The target is a protein containing the C-terminal nickel-binding domain of the transcription factor NikR, and the binder is a nanobody.

Target sequence: MNYSSRSDAVRDAIHKFLQEHRWYHMLEHKSHFLLSLLYEEGSKHQVTEVLHRHNRVIHSSSHTHFDGRCADQLVLLGPGADIAALMRELAGVKDVRVCNCIV

Starting nanobody: QVQLQESGGGLVQAGGSLRLSCAASGSISSDYSVGWYRQAPGKQRELVAVIYDDSGYYADSVKGRFTISRDNAKNTVYLQMDSLRPEDTAVYYCNALSLSYGDGNYWGQGTQVTVSS

In silico complex, binder last:
């Protein structure tokens, strides 16, 4: 591979990751995507910012407290590239665990 | 169910100020965030500001001019808009996200802000 910038390298790595897990392929053919987040209360403001920046793909959301942490359940609906962008930003938030289920 | 009602929009001269209100009613927990969005004709809806706890996030285009705040006693979120410019003209929407148990993604009906030159 020949990378022209740091952002190109990161984008290519994310694409390869998605391809390797086959869920990228299913994401192209699904109208819904279920996303669960688990994070420390100290990361709530960062998660909140990211969710609002990507509100276009959030059909619904819920928030609960669990064992001193926050747990969010998100129903996502939108183009696969937009959902991948949301997941990329969430992965960049410190102390956030992301679990996804293709529906 | 949560309902959001915006108010405070109107016509104002450039350089002027407006304060928007987003009043929330219904079954509300303290575990929600409020974002202000705006949509100009022919454009996509864009995020303007978000309040979480006592802190706010602002889009670059409004930093230093807009201030988001919350009055928990009234279940109301405010957007103070100062030094208004014609490019701030849009329909402004409030949104509530990340509510507790069984909650969704709630939008107000919008309030028009028009800034004349």
């Amino acid at each position: 591979m020949n990378y022209s910038s740091r952002s190109d390298a990161v984008r290519d790595a994310i694409h390869k990751f998605l391809q390797e897990h086959r869920w990228y392929h299913m994401l192209e053919h699904k109208s819904h995507f279920l996303l669960s987040l688990l994070y420390e209360e100290g990361s709530k403001h960062q998660v909140t910012e990211v969710l609002h920046r990507h509100n276009r793909v959030i059909h619904s959301s819920s928030h609960t407290h669990f064992d001193g942490r926050c747990a969010d359940q998100l129903v996502l609906l939108g183009p696969g590239a937009d959902i991948a962008a949301l997941m990329r930003e969430l992965a960049g938030v410190k102390d956030v665990r992301v679990c996804n289920c293709i529906v | 169910q949560v309902q959001l009602q915006e108010s405070g929009g109107g016509l104002v001269q450039a350089g002027g100020s407006l304060r928007l209100s987003c009043a929330a009613s219904g079954s509300i927990s303290s575990d929600y965030s409020v974002g202000w969005y705006r949509q100009a004709p022919g454009k996509q809806r864009e995020l303007v500001a978000v309040i979480y706890d006592d802190s706010g996030y602002y889009a670059d285009s409004v930093k230093g001019r807009f201030t988001i705040s919350r009055d928990n006693a009234k279940n109301t979120v405010y957007l103070q808009m100062d030094s208004l410019r014609p490019e701030d003209t849009a329909v402004y929407y409030c949104n509530a996200l990340s509510l507790s148990y069984g909650d969704g993604n709630y939008w107000g009906q919008g309030t028009q802000v028009t800034v004349s030159s």

The target site spans a helix running through K44, H52 and N55, a loop at I58, and strand residues including S60 to H63. Numbering is sequential along each chain, without an antibody scheme. All structures and outcomes here are computational predictions, not assay results. The baseline is the best design so far.

## Trial 1

Problem: Binder G35 in CDR1 grazes target H52. What follows from G to H at position 35?

Solution: Predicted binding is sharply reduced, and no reliable complex emerges. A ring probably crowds the space that glycine leaves beside H52.

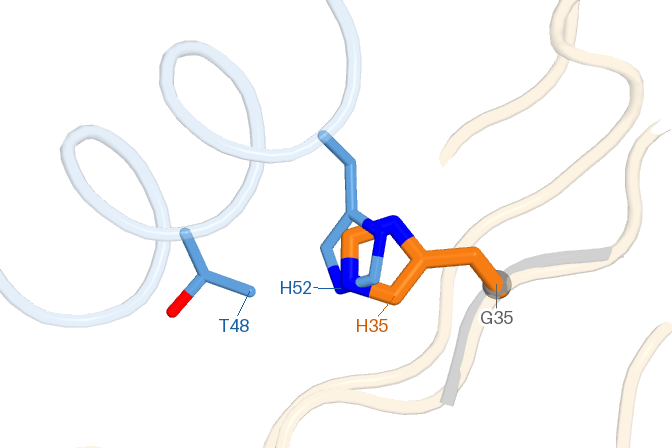
G to H at position 35, overlaid on the baseline pose near T48 and H52, with the old side chain gray, the new one orange and target residues blue. The close-ups each come from a single predicted structure, whose polar contacts are dashed; a bond that most other predictions lack is treated as absent in the text.

## Trial 2

Problem: In CDR3, L99 shares a backbone hydrogen bond with target H63, while G102 has no lasting contact. What about L to M at position 99 with G to H at position 102?

Solution: The modelled interface improves greatly, and both replacements enter the baseline. M99 lies against target K44 and H63, H102 brushes S61 and S62, and binder Y101 now bonds to H63's backbone. Despite some lost contacts, the loop may fit the strand better; neither replacement can claim sole credit.

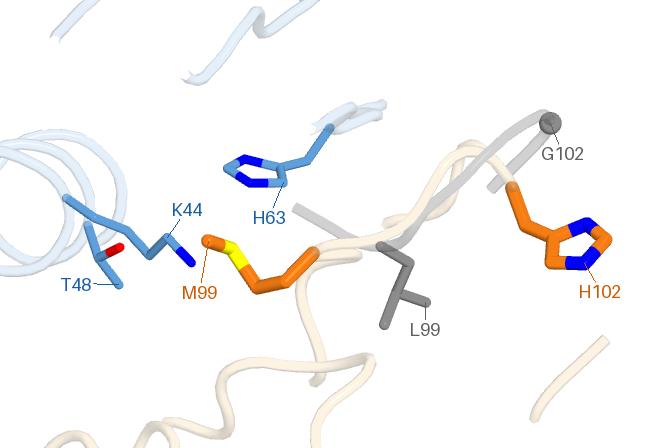
L to M at position 99 and G to H at position 102, with target K44, T48 and H63.

## Trial 3

Problem: CDR3's N95 hydrogen-bonds to target N55, and D103 skims S60 to S62. How do N to L at position 95 and D to P at position 103 fare?

Solution: The design is far less likely to bind, by the model, and its placement is uncertain. Leucine's side chain cannot hydrogen-bond, and proline may distort the loop.

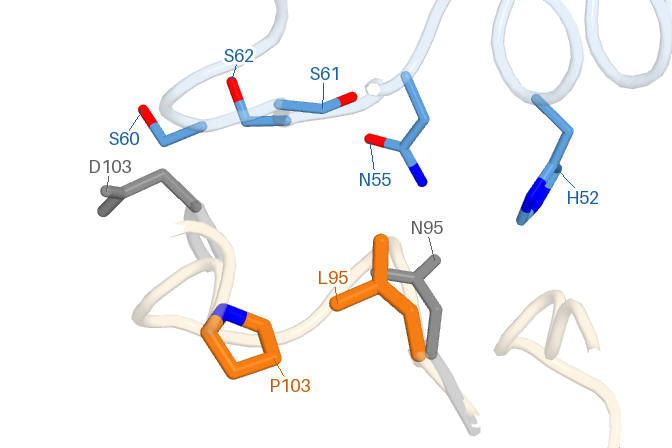
N to L at position 95 and D to P at position 103, overlaid on the baseline pose by target H52, N55 and S60 to S62.

## Trial 4

Problem: CDR1's S33 hydrogen-bonds to target H52, and CDR3's N105 to N55 and the I58 backbone. Do S to T at position 33 and N to S at position 105 help?

Solution: Predicted binding falls steeply, with no dependable pose. Serine may be too short to bridge N55 and I58, or threonine's methyl may crowd H52.

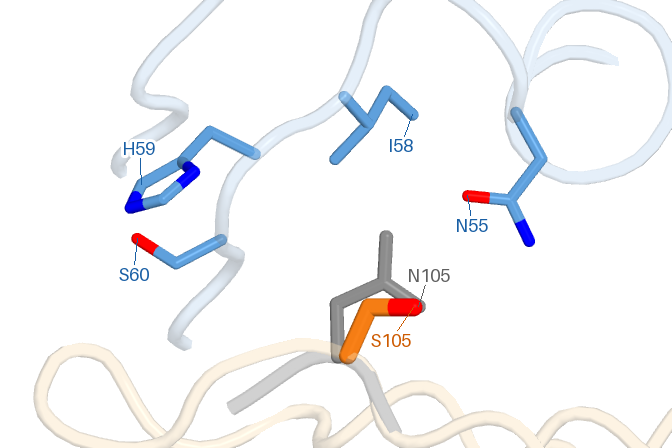
N to S at position 105, overlaid on the baseline pose beside target N55 and I58 to S60.

## Trial 5

Problem: CDR2's Y57 rests on target E49, and CDR3's S98 grazes S61 to H63. What comes of Y to H at position 57 and S to T at position 98?

Solution: The modelled interface deteriorates badly. H57 meets target H45 and hydrogen-bonds to E49, and T98's backbone bonds to S61. However, binder M99 stops packing against K44 and H63, and L97 against S61, which may outweigh the gains.

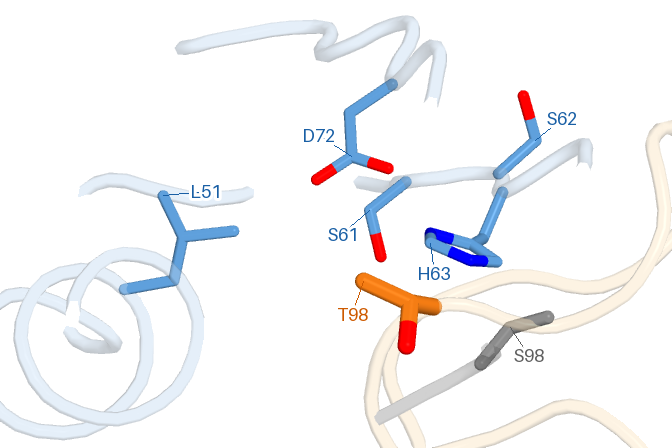
S to T at position 98, with target L51, S61 to H63 and D72.

## Trial 6

Problem: In CDR2, S55 brushes target H45 and Y57 rests on E49. What happens with S to N at position 55 and Y to P at position 57?

Solution: Predicted binding is essentially unchanged, so the baseline stays. Neither new residue holds a contact, suggesting that tyrosine's packing on E49 is dispensable.

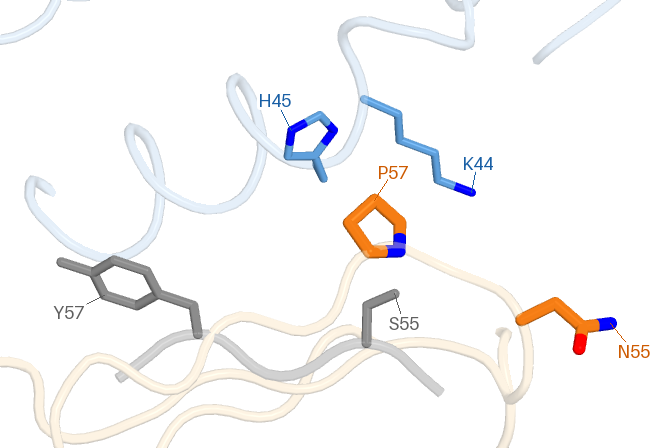
S to N at position 55 and Y to P at position 57 near target K44 and H45, with the old binder overlaid on the new pose.

## Trial 7

Problem: Binder S33 bonds to target H52, and D103 skims S60 to S62. What about S to L at position 33 with D to Q at position 103?

Solution: Binding becomes far less likely, by the model, which finds no convincing arrangement. Leucine removes a hydroxyl and adds bulk beside H52, a plausible cause, though glutamine may contribute.

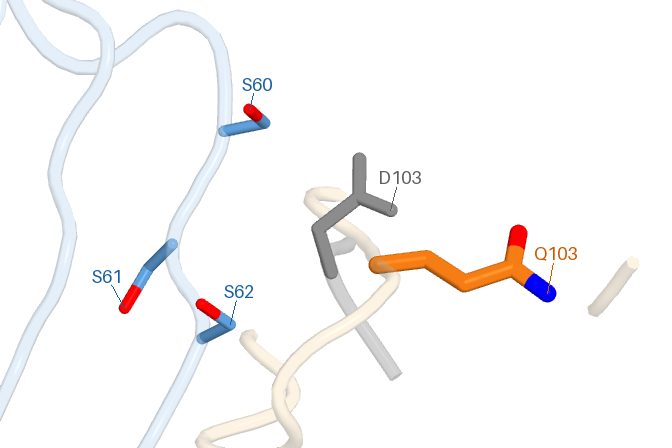
D to Q at position 103, overlaid on the baseline pose by target S60 to S62.

## Trial 8

Problem: CDR1's I28 has no stable target contact, and Y57 rests on target E49. How do I to T at position 28 and Y to I at position 57 fare?

Solution: Predicted binding is greatly reduced. T28 remains out of contact, and I57 packs against H45 and E49. Binder S100 and Y101 lose their backbone bonds to H63, and M99 leaves K44. These distant losses may matter, but the contacts do not reveal their cause.

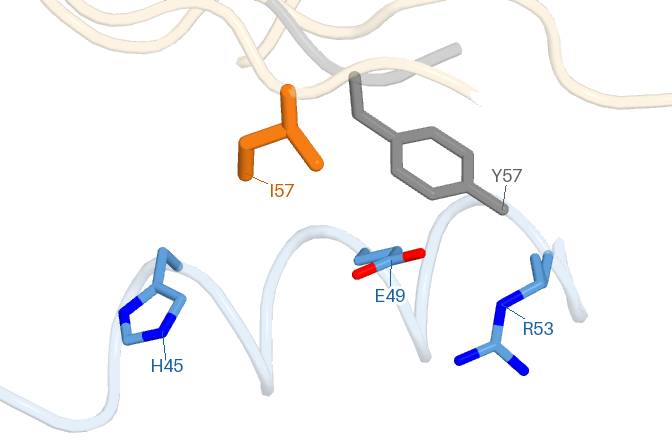
Y to I at position 57, with target H45, E49 and R53.

## Trial 9

Problem: Binder N95 hydrogen-bonds to target N55. What does N to L at position 95 do alone?

Solution: The modelled interface deteriorates severely, leaving no trustworthy pose. Leucine is close to asparagine in size, so the missing amide is the likely reason.

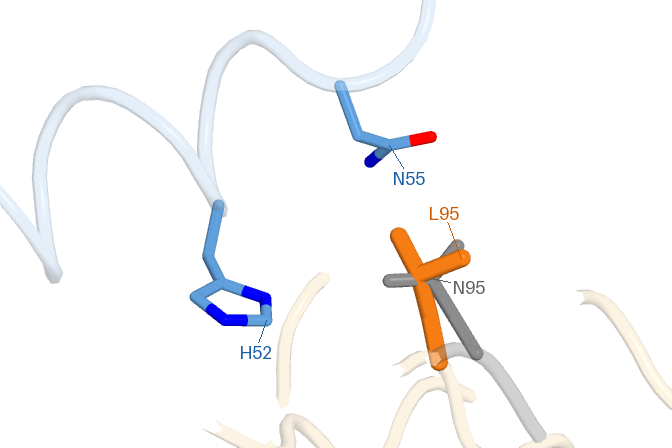
N to L at position 95, with target H52 and N55.

## Trial 10

Problem: Binder N95 bonds to target N55, while S98 grazes S61 to H63. What follows from N to E at position 95 and S to I at position 98?

Solution: Predicted binding drops heavily, and placement is unreliable. Glutamate is longer, charged and unable to donate a hydrogen bond, so it may suit N55 poorly. Isoleucine's share is unknown.

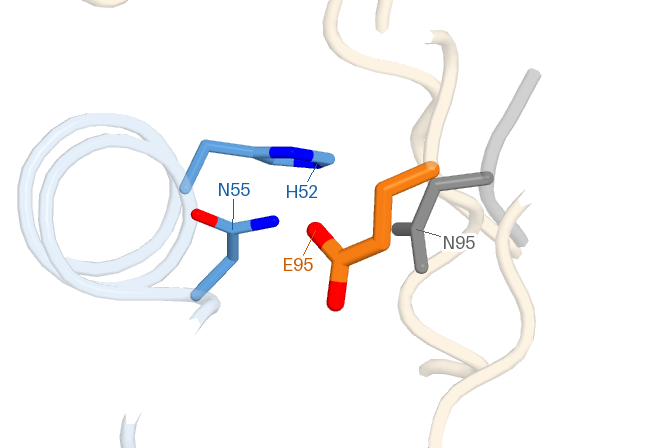
N to E at position 95, with target H52 and N55.

## Trial 11

Problem: Binder S33 bonds to target H52, and H102 brushes S61 and S62. What comes of S to D at position 33 and H to G at position 102?

Solution: This variant is much less likely to bind, by the model. D33 keeps the bond and packs against H52, while G102 loses touch. Binder L97 leaves L51 and S61, and M99 leaves K44, suggesting a less favorable seating of CDR3.

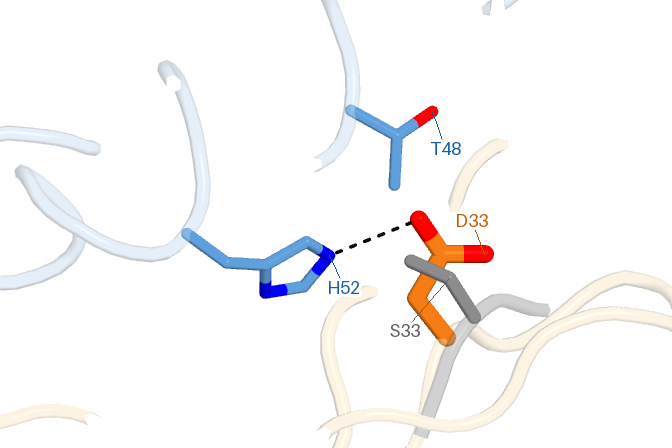
S to D at position 33, with target T48 and H52.

## Trial 12

Problem: CDR1's S29 has no lasting contact, and S33 bonds to target H52. What about S to L at position 29 with S to D at position 33?

Solution: Predicted binding is reduced. L29 makes no steady contact, and D33 again bonds and packs with H52, but binder L47, Y52 and L97 lose target R53, K44 and L51, respectively. Aspartate, shared with trial 11, may disturb the fit along the helix.

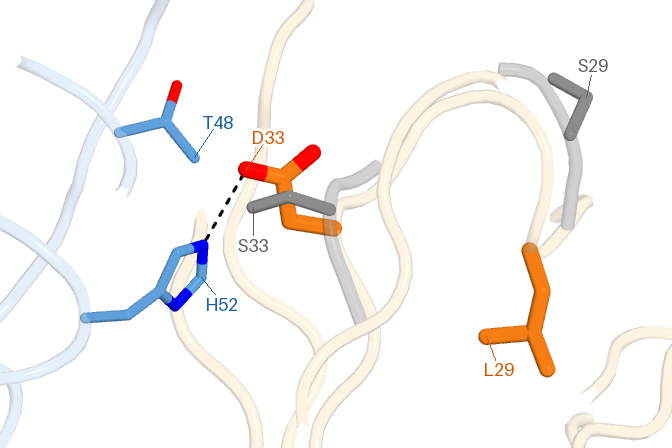
S to L at position 29 and S to D at position 33, with target T48 and H52.

## Trial 13

Problem: Binder N95 hydrogen-bonds to target N55. How does N to G at position 95 fare?

Solution: Predicted binding is sharply reduced, without a credible pose. Glycine cannot crowd the site, so this result, like leucine's, points to a need for the amide.

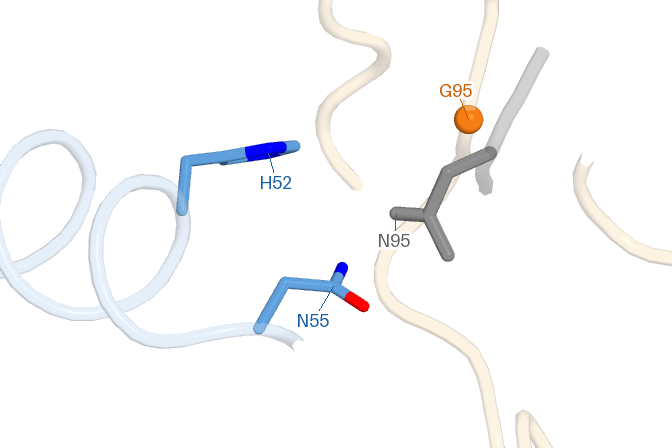
N to G at position 95, with target H52 and N55.

## Trial 14

Problem: Binder D103 skims target S60 to S62. What happens with D to Y at position 103?

Solution: The modelled interface improves, and Y103 joins the baseline. It lies across S60 to S62 and reaches Q73 and V75, while the backbones of binder Y101 and G104 gain bonds to S62 and S60. The broad ring probably covers strand surface that aspartate leaves exposed.

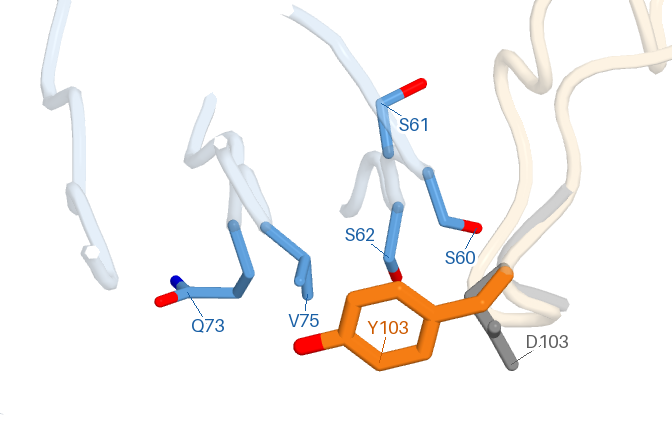
D to Y at position 103, with target S60 to S62, Q73 and V75.

## Trial 15

Problem: CDR2's G56 has no steady contact, and Y57 now packs against and hydrogen-bonds to target H45. What follows from G to T at position 56 and Y to I at position 57?

Solution: Predicted binding is improved, and both replacements are kept. T56 grazes H45, I57 nestles against H45, T48 and E49, and binder Y52 bonds to H45 and packs on T48. CDR2 may fit the helix more closely, but I57 also appears in trial 8, so any benefit seems to depend on context.

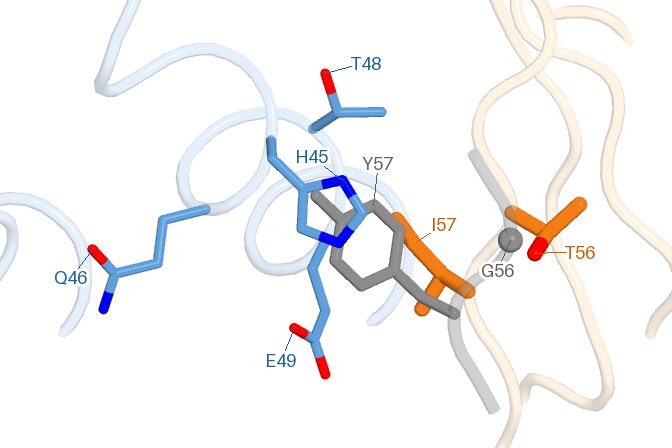
G to T at position 56 and Y to I at position 57, with target H45, Q46, T48 and E49.

## Trial 16

Problem: Binder S33 bonds and packs with target H52, which G35 grazes. What about S to Y at position 33 with G to R at position 35?

Solution: The modelled interface deteriorates drastically, with no reliable placement. Two large side chains probably overfill the space around H52.

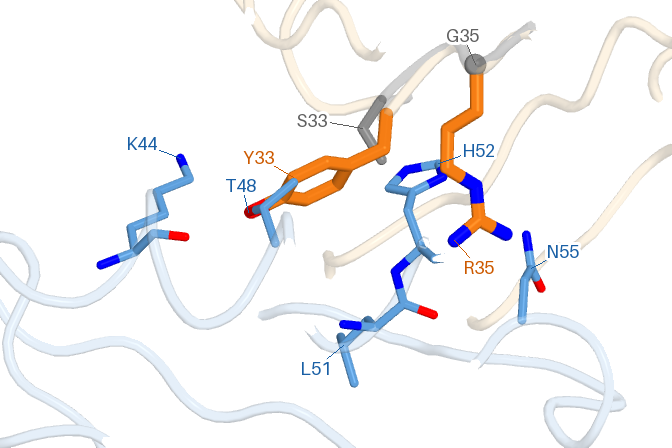
S to Y at position 33 and G to R at position 35, overlaid on the baseline pose near target K44, T48, L51, H52 and N55.

## What the target wants

The best design comes from trial 15. It carries T56, I57, M99, H102 and Y103, and is far more likely to bind than the start, by the model.

Final nanobody: QVQLQESGGGLVQAGGSLRLSCAASGSISSDYSVGWYRQAPGKQRELVAVIYDDSTIYADSVKGRFTISRDNAKNTVYLQMDSLRPEDTAVYYCNALSMSYHYGNYWGQGTQVTVSS

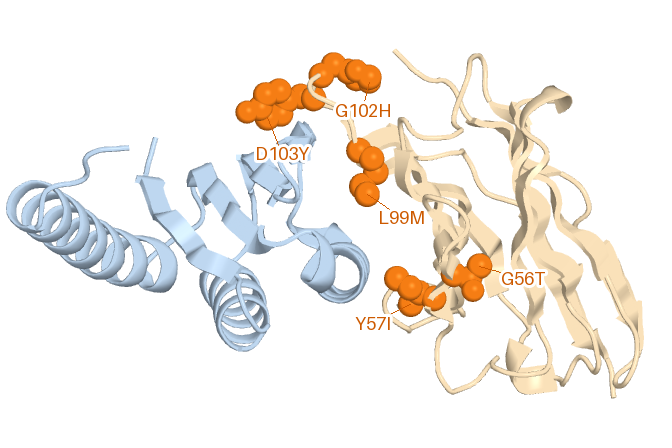
The final complex, with the target pale blue, the binder pale orange and side chains that differ from the start as orange spheres.

The predictions favor small residues at binder positions 33 and 35, where serine and glycine leave room for target H52 amid binder Y37, L47, V50 and L97. At target N55 they favor polar partners, above all the amide of N95, supported by N105 and Y37.

Along the strand, they favor backbone hydrogen bonds from binder S100, Y101 and G104, with an aromatic ring at 103 reaching Q73 and V75. On the helix, they favor packing by binder Y52, M99 and I57, plus a salt bridge from D53 to target K44, although M99 and I57 are favored only alongside H102 and T56, respectively.

By these predictions, avoid bulk beside target H52, loss of the amide at binder position 95, and replacements that gain a local contact while loosening CDR3's hold on the target.